# Working Through a Minibinder Interface on a YbjN Domain-Containing Protein

The target is a YbjN domain-containing protein from Clostridia.

Target sequence: MDFDTKKLKVMGAMRDADLLEAFDILQDDNEALCLQSSQQIDDSGAICVISVILLPNRAYSLIYYYIAKLSNPAKKNLVLNILNNLNEHSLLVRYYLDSDNKIYGSVNYVGVERTFSSTEFIHILKVGYRDVLESYNTILNSI

Starting binder sequence: MSSLISDRTKRRLRRILQEAADKYKMSDSDRRKVREAMRIIRDSDDPEKIIDALFEVNEIMYKAKNRNEADDD

Predicted starting complex, target first:
């Protein structure tokens, strides 16, 4: 499956799932398709930022769920332990603290040419977000 | 030159933040941080700056909600 076909299939599957209008297109060229959506997690006004990244000539596609930024360095070890515990129990999403102190969940979908399924990819996107909805209180309470 | 984050998205984000700030008690310092985040979202064309601004206030708004609900109990 060439990269232009992969992009069209993913965007078509997002449209079919009524998700496409919730995403902004941050990059759409021969190097990447980057889609981003900002979702209100609960009535506090807290926001999860979802990034969908398609790449040419790569076996995997990326989904990131950004939840928070750690501002208090004294809590770094506590946060890392909490994220490790979440990762022990999550089947799909892996949670990280990055070098910019952003806390995010990550899903890598592996699909090459004949095994890539845009419908399965969108399903994984939704299931991953459900994992975030079950985990964000634990994360936000730790920072 | 194209805008990466749509005006619709920016307005929706600012509305979410404003509604939370109106709904929950928070310190004057925290209110200033929320207003600054809304200004950055309005004025910036850089998605990373917008994301950083949102996450500066996610904790503030989440904890404000939790404090306000605990006080009601």
């Amino acid at each position: 499956m060439d990269f232009d076909t992969k992009k069209l299939k993913v965007m078509g599957a997002m449209r079919d799932a009524d998700l496409l209008e919730a995403f902004d297109i941050l990059q759409d060229d021969n190097e990447a398709l980057c889609l981003q959506s900002s979702q209100q997690i609960d009535d506090s006004g807290a926001i999860c930022v979802i990034s969908v990244i398609l790449l040419p000539n790569r076996a995997y596609s990326l989904i990131y769920y950004y939840i928070a930024k750690l501002s208090n360095p004294a809590k770094k070890n506590l946060v890392l332990n909490i994220l490790n515990n979440l990762n022990e129990h999550s089947l799909l999403v892996r949670y990280y603290l990055d070098s910019d102190n952003k806390i995010y969940g990550s899903v890598n979908y592996v699909g090459v040419e004949r095994t890539f399924s845009s419908t399965e990819f969108i399903h994984i996107l939704k299931v991953g977000y459900r994992d975030v909805l079950e985990s964000y209180n634990t994360i936000l309470n730790s920072i | 030159m194209s805008s990466l984050i749509s005006d619709r998205t920016k307005r929706r984000l600012r509305r979410i933040l404003q509604e939370a700030a109106d709904k929950y008690k928070m310190s004057d310092s925290d209110r200033r941080k929320v207003r600054e985040a809304m200004r950055i979202i309005r004025d910036s064309d850089d998605p990373e700056k917008i994301i950083d601004a949102l996450f500066e206030v996610n904790e503030i708004m989440y904890k404000a909600k939790n404090r306000n609900e605990a006080d009601d109990d």

All structures and effects described here were worked out by computation from the modelled interface, not measured by experiment.

Trial 1. Is binding to the target enhanced by the F55->L variant of the starting design?
Result: Yes, predicted binding is enhanced, and by a large margin. Position 55 lies in the binder's helix 3, where F55 packs against target residues V49, Y66, I67 and A68. L55 keeps the last three, gives up V49 and reaches K102. Nearby, binder residue E56 gains a salt bridge with target K69, and I51 gains contact with Q36. A likely reason is that this greasy patch suits a smaller, non-aromatic side chain better than a bulky ring. L55 is carried forward.

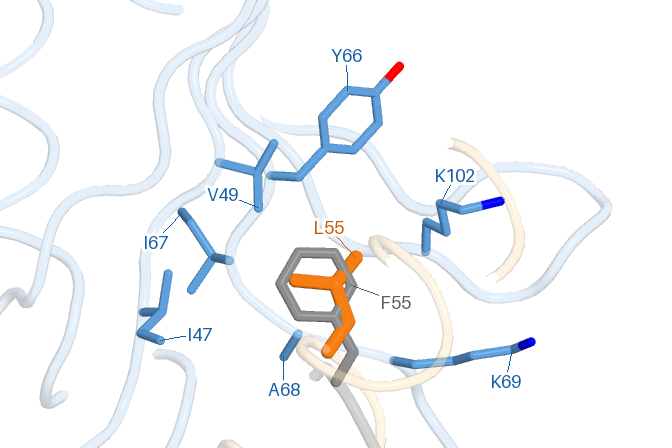
Close-up of F55->L, with the old side chain in gray, the new one in orange and target residues I47, V49, Y66, I67, A68, K69 and K102 in blue. In every panel, a dashed line is a polar contact in that particular model; the text follows the consensus of the predictions, so the two can differ.

Trial 2. Can I5->F + I16->V + Y24->M + I51->V be regarded as beneficial for engagement of the target?
Result: No, the combination is predicted to be detrimental, so the best design so far stays as it was. In helix 1, I16 packs on target Q40, G45 and I47, while V16 keeps only Q40. In helix 3, V51 holds V49 but loses Q36. In the loops, M24 loses the hydrogen bond Y24 makes to the backbone of D43, and F5 touches the target as lightly as I5 does. Shorter side chains at 16 and 51 probably fill less of the greasy surface, but the four mutations came together and none can be blamed alone.

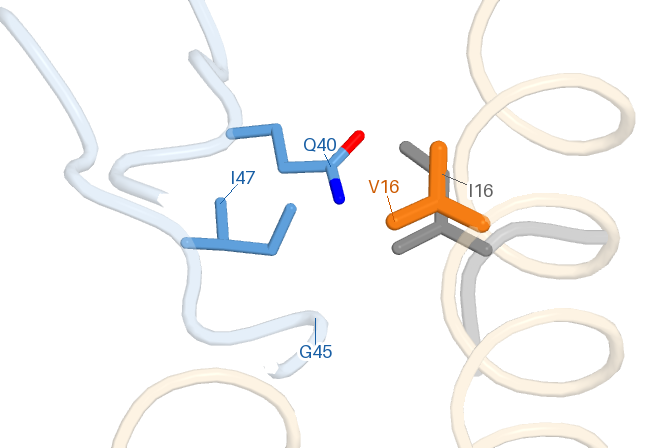
Close-up of I16->V with target residues Q40, G45 and I47.

Trial 3. Does the E48->S + D52->G + E59->P + K65->N variant bind the target more tightly than the best design so far does?
Result: No, it is predicted to bind just as tightly, and the mutations are not carried forward. All four positions are in helix 3. G52 loses the salt bridges D52 makes with target K69 and K102, and N65 loses the one K65 makes with D43, though it still packs on S44. P59 keeps contact with I143, while S48 loses a light touch on K102. Salt bridges at a surface exposed to water often add little net binding, which may be why losing several costs nothing visible here.

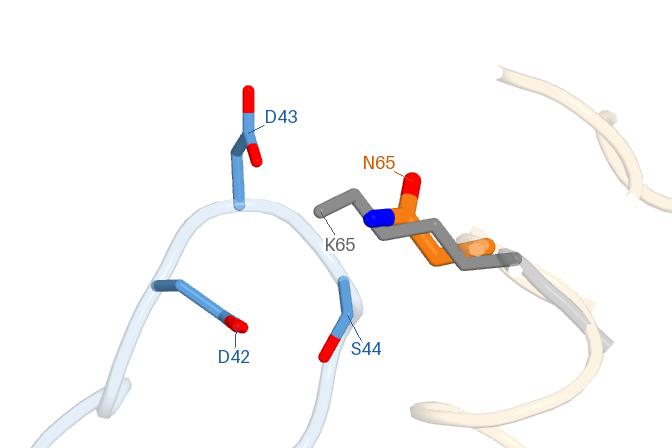
Close-up of K65->N with target residues D42, D43 and S44.

Trial 4. Is the binding of the binder to the target lower or higher after Y62->H?
Result: Neither; it is predicted to be essentially the same, and Y62 stays. This helix 3 residue packs on Y136, N137, L140 and N141 of the target and hydrogen-bonds to both asparagines. H62 still packs on N137 and L140 and still hydrogen-bonds to N141, but loses the rest. Histidine is also a ring that can hydrogen-bond, so it may preserve enough of the tyrosine's role.

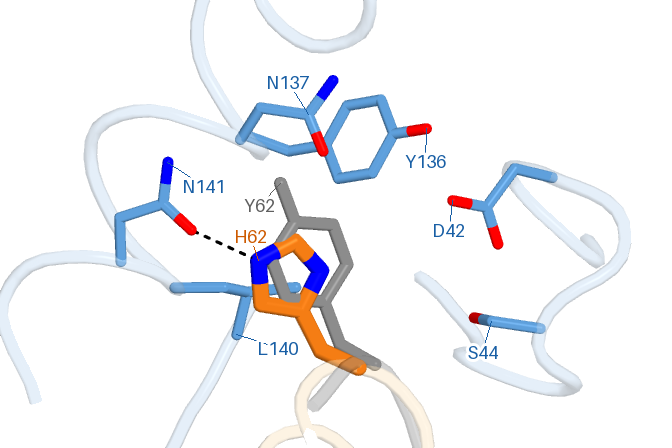
Close-up of Y62->H with target residues D42, S44, Y136, N137, L140 and N141.

Trial 5. Answer with up, down, or flat: how does the K63->H variant affect binding?
Result: Flat, according to the prediction, and K63 is kept. In helix 3, K63 hydrogen-bonds to the backbone of target I143 but sits near K75, which carries the same positive charge. H63 bonds to the backbone of L140 instead. One backbone hydrogen bond replaces another, and histidine is usually less charged than lysine; any relief from the repulsion appears too small to register.

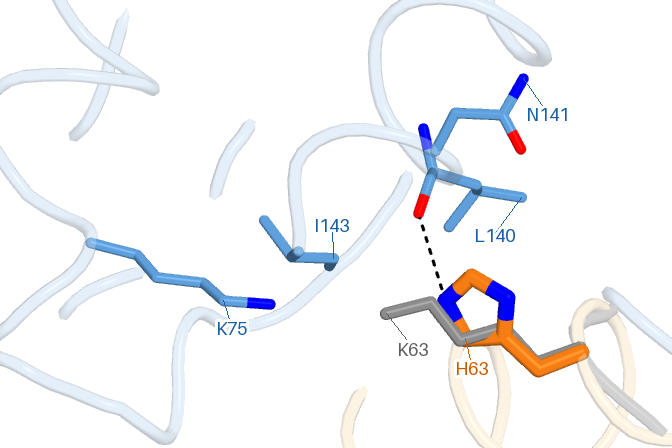
Close-up of K63->H with target residues K75, L140, N141 and I143.

Trial 6. Is binding to the target enhanced by the S3->G variant?
Result: No, predicted binding is essentially unaltered, and S3 remains. Position 3 is in the loop at the start of the binder, and neither serine nor glycine makes a lasting contact with the target. With nothing at the interface to gain or lose, a flat outcome is the natural expectation.

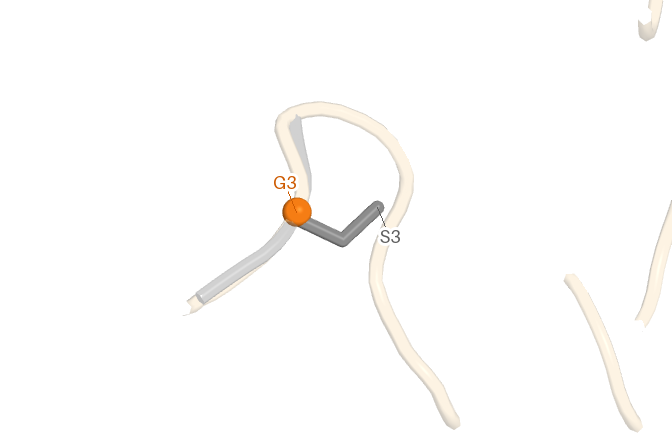
Close-up of S3->G, where no target residue is close enough to be drawn.

Trial 7. Can L55->M be regarded as beneficial for engagement of the target?
Result: No, it is predicted to be inconsequential, so L55 stays in the best design so far. M55 still packs on target Y66, I67 and A68, and exchanges K102 for K69, with a new backbone-to-backbone hydrogen bond to K69. Binder residue D52 loses its salt bridge with K69. Methionine is greasy and close to leucine in size, which probably explains why the patch accepts either.

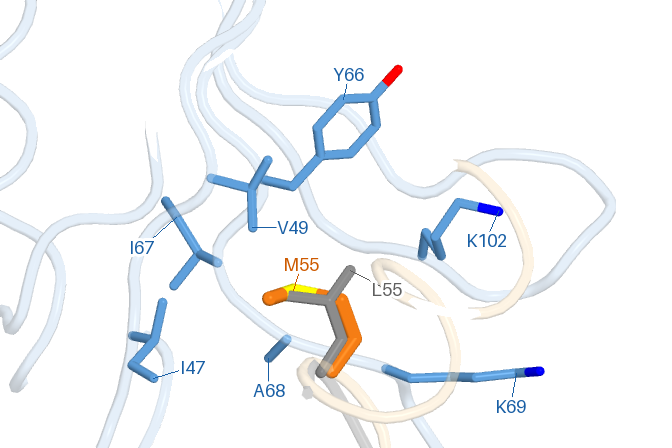
Close-up of L55->M with target residues I47, V49, Y66, I67, A68, K69 and K102.

Trial 8. Does the Y24->N variant bind the target more tightly than the best design so far does?
Result: No, it is predicted to bind just as tightly, and Y24 is retained. This loop residue hydrogen-bonds to the backbone of target D43 and packs on S44. The smaller N24 loses the bond and merely grazes S44. Elsewhere, binder residue I5 gains packing on L26, which might offset part of the loss, though the contacts do not settle the matter.

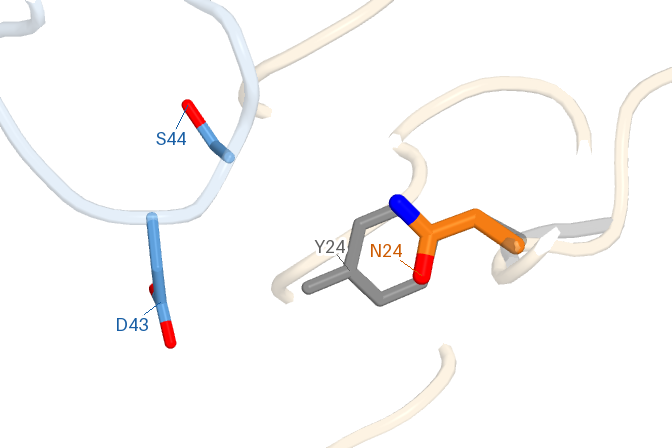
Close-up of Y24->N with target residues D43 and S44.

Trial 9. Is the binding of the binder to the target lower or higher after L17->I + P47->E + M61->I + K63->R?
Result: Neither; it is predicted to be essentially the same, and none of the four is carried forward. In helix 1, I17 loses only a faint touch on target G45. In helix 3, E47 still packs on L26, I61 moves from G45 to S44, and R63 loses the hydrogen bond to the backbone of I143. Around them, E59 gains a hydrogen bond to S71 while E56 loses its salt bridge with K69. Gains and losses seem to balance, but the grouping hides what each mutation does.

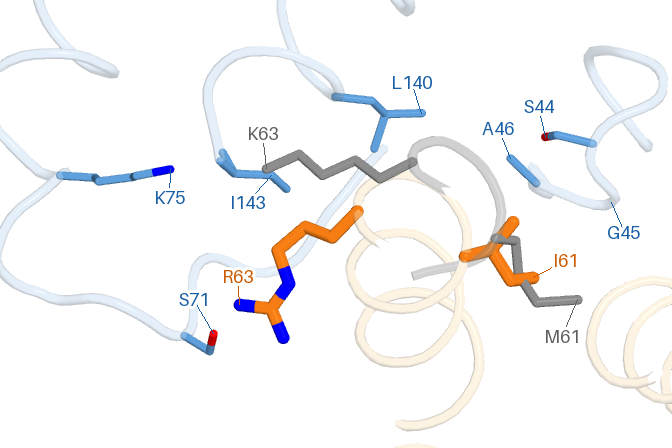
Close-up of M61->I and K63->R with target residues S44, G45, A46, S71, K75, L140 and I143.

Trial 10. Answer with up, down, or flat: how does the L17->S variant affect binding?
Result: Down, and the predicted drop is large; L17 stays. This helix 1 residue has only a faint touch on target G45, and S17 has none, so its own contacts do not explain the size of the loss. Neighbours shift too: L54 no longer packs on I47, and E56 loses its packing and salt bridge with K69. One possibility is that L17 mainly helps hold the binder's own greasy core together, a job polar serine does poorly.

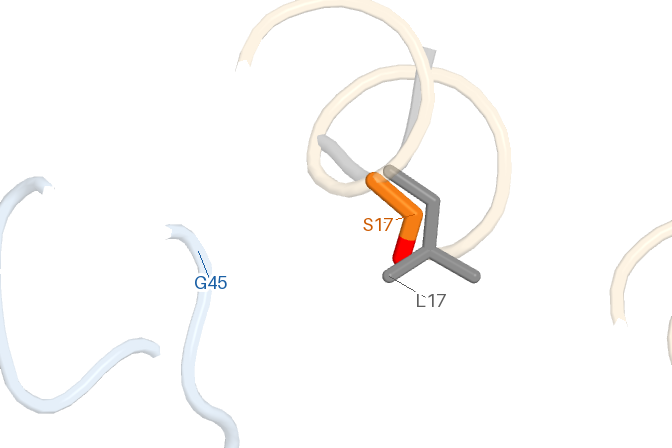
Close-up of L17->S with target residue G45.

Trial 11. Is binding to the target enhanced by the P47->L + L55->F + N58->Y + K63->P variant?
Result: No, predicted binding is greatly diminished, and the best design so far is unchanged. The model finds no dependable way to dock this helix 3 variant, so its new contacts cannot be read. What is at risk is clearer: N58 packs on target A46 and hydrogen-bonds to the backbone of I47 and I67. Bulky tyrosine may not fit there, and proline tends to disrupt helices, but the trial cannot separate the four.

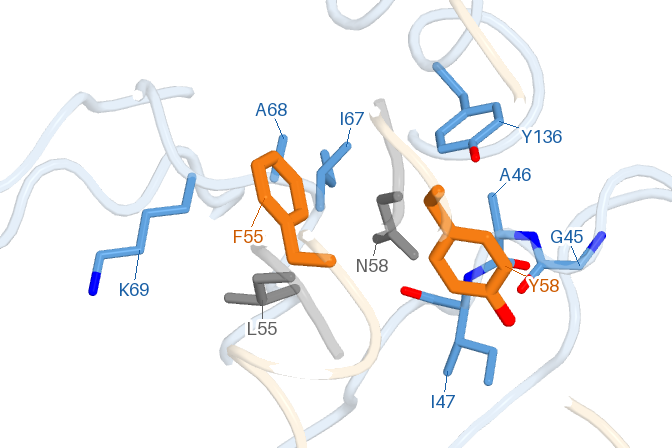
Close-up of N58->Y and L55->F, laid onto the earlier design's pose, with target residues G45, A46, I47, I67, A68, K69 and Y136.

Trial 12. Can M1->H + I5->V + Y24->W + I51->L be regarded as beneficial for engagement of the target?
Result: Yes, the combination is predicted to be plainly beneficial, and all four mutations are carried forward. In helix 3, L51 keeps target V49, gives up Q36 and adds Y66 and K102. In the loops, W24 packs on S44 and hydrogen-bonds to its backbone, in place of Y24's bond to the backbone of D43. V5 still touches the target only lightly, and H1 not at all. The wider greasy contact at 51 is a plausible contributor, but no single mutation can be credited.

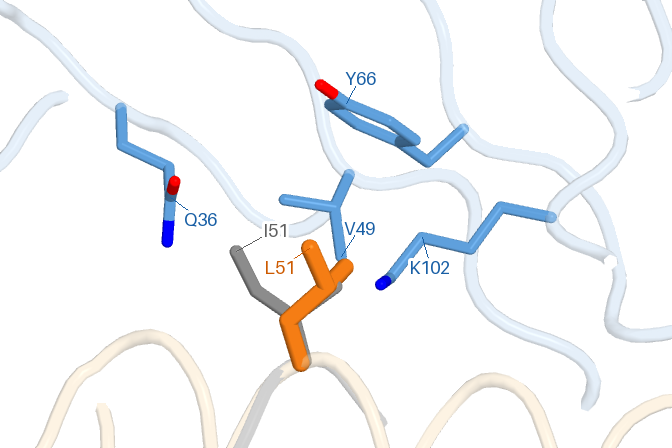
Close-up of I51->L with target residues Q36, V49, Y66 and K102.

Trial 13. Does the L55->F variant bind the target more tightly than the best design so far does?
Result: No, it is predicted to bind less tightly, so L55 is kept. F55 regains packing on target V49 but loses K69 and K102. Nearby, L51 loses Y66, and E56 loses its packing and salt bridge with K69. This reverses the mutation of trial 1 in a changed background, and again the large aromatic ring appears to suit the patch less well than leucine.

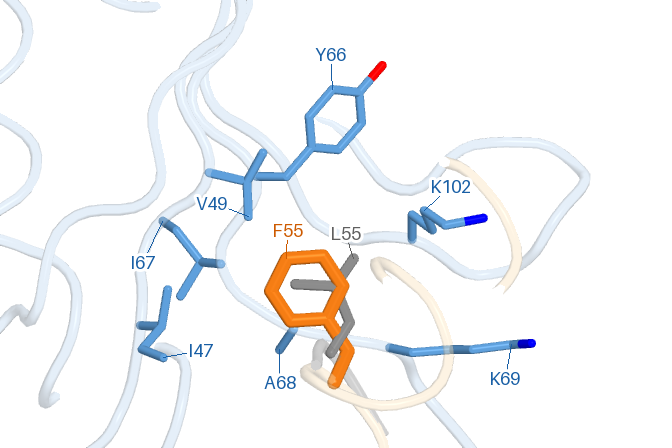
Close-up of L55->F with target residues I47, V49, Y66, I67, A68, K69 and K102.

Trial 14. Is the binding of the binder to the target lower or higher after L55->V?
Result: Neither; it is predicted to be essentially the same, and L55 stays. V55 keeps packing on target Y66, I67, A68 and K102, losing only K69. The salt bridges from D52 and E56 to K69 also disappear, and L54 trades I47 for V49. Valine is smaller but just as greasy, which is probably enough to hold the main contacts.

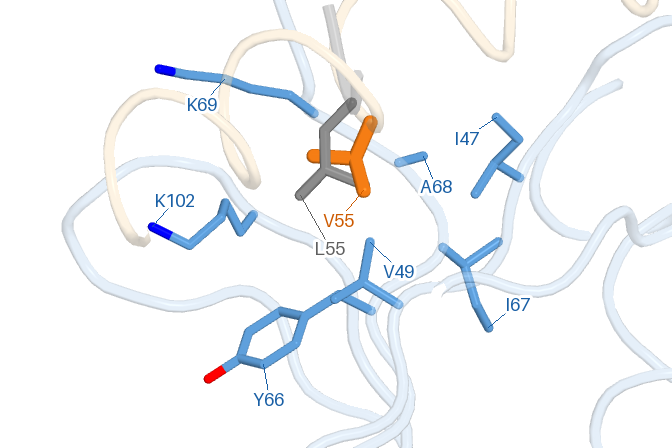
Close-up of L55->V with target residues I47, V49, Y66, I67, A68, K69 and K102.

Trial 15. Answer with up, down, or flat: how does the S6->D + E48->Q + E56->R + N66->H variant affect binding?
Result: Down, with a large predicted loss, and none of the four is carried forward. No trustworthy docked arrangement emerges, so the new contacts are unknown. In the best design so far, loop residue S6 hydrogen-bonds to target D24 through both backbone and side chain, and helix 3 residue E56 forms a salt bridge with K69. D6 would bring a negative charge to D24, and R56 a positive one to K69, so repulsion at both places is a reasonable suspicion, though not an isolated cause.

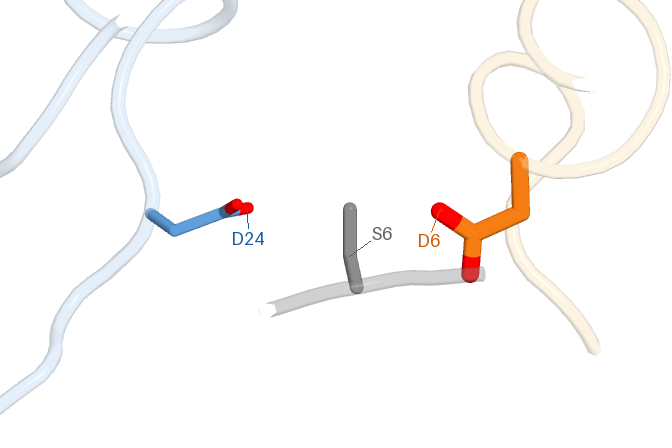
Close-up of S6->D, laid onto the earlier design's pose, with target residue D24.

Trial 16. Is binding to the target enhanced by the E59->P variant?
Result: No, predicted binding is essentially unaltered, and E59 remains. In helix 3, both E59 and P59 pack on target I143, which fits the flat outcome. Proline often strains a helix, so its effect on the binder's folding would deserve a separate check.

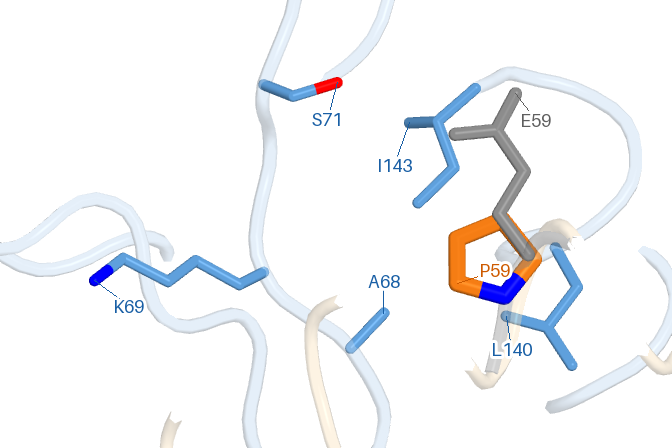
Close-up of E59->P with target residues A68, K69, S71, L140 and I143.

The best design overall is the one from trial 12, which carries M1->H, I5->V, Y24->W, I51->L and F55->L relative to the start. Its predicted binding is far better than the starting design's.

Final binder sequence: HSSLVSDRTKRRLRRILQEAADKWKMSDSDRRKVREAMRIIRDSDDPEKILDALLEVNEIMYKAKNRNEADDD

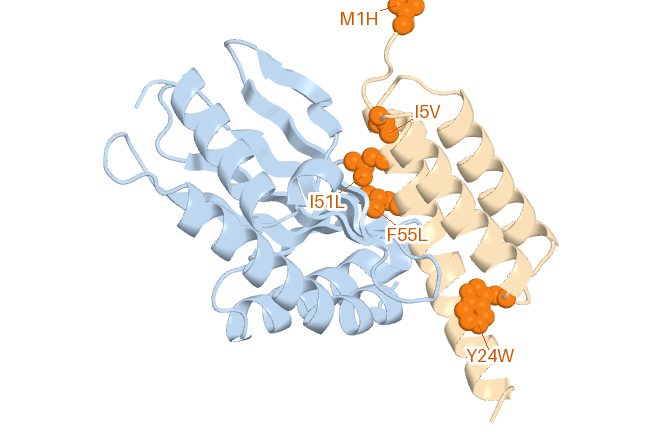
The whole final complex, with the target in pale blue, the binder in pale orange and the side chains that differ from the start as orange spheres.

## What this target wants from a binder

The predictions favor a greasy strip along the binder's helix 3, facing target residues I47, V49, Y66, I67 and A68. Position 55 is the best tested: leucine, methionine and valine are predicted to do about equally well, while phenylalanine does worse. At 51, leucine appears in a favorable combination and valine in an unfavorable one, a hint in favor of leucine but not proof. Position 17 should stay greasy, since serine there is very costly, although its direct contact is slight.

Polar positions look more forgiving. Histidine can stand in for Y62 or K63, and proline for E59, with little predicted change. Position 24 tolerates asparagine, and tryptophan there belongs to a favorable combination. Losing salt bridges from 52 and 65 is also tolerated in the one combination that tests it.

What to avoid is an aromatic ring at 55 and a polar side chain at 17. More tentatively, keep S6, E56 and N58 as they are: changes there appear only in combinations that fail badly, so caution is reasonable but the blame is unproven.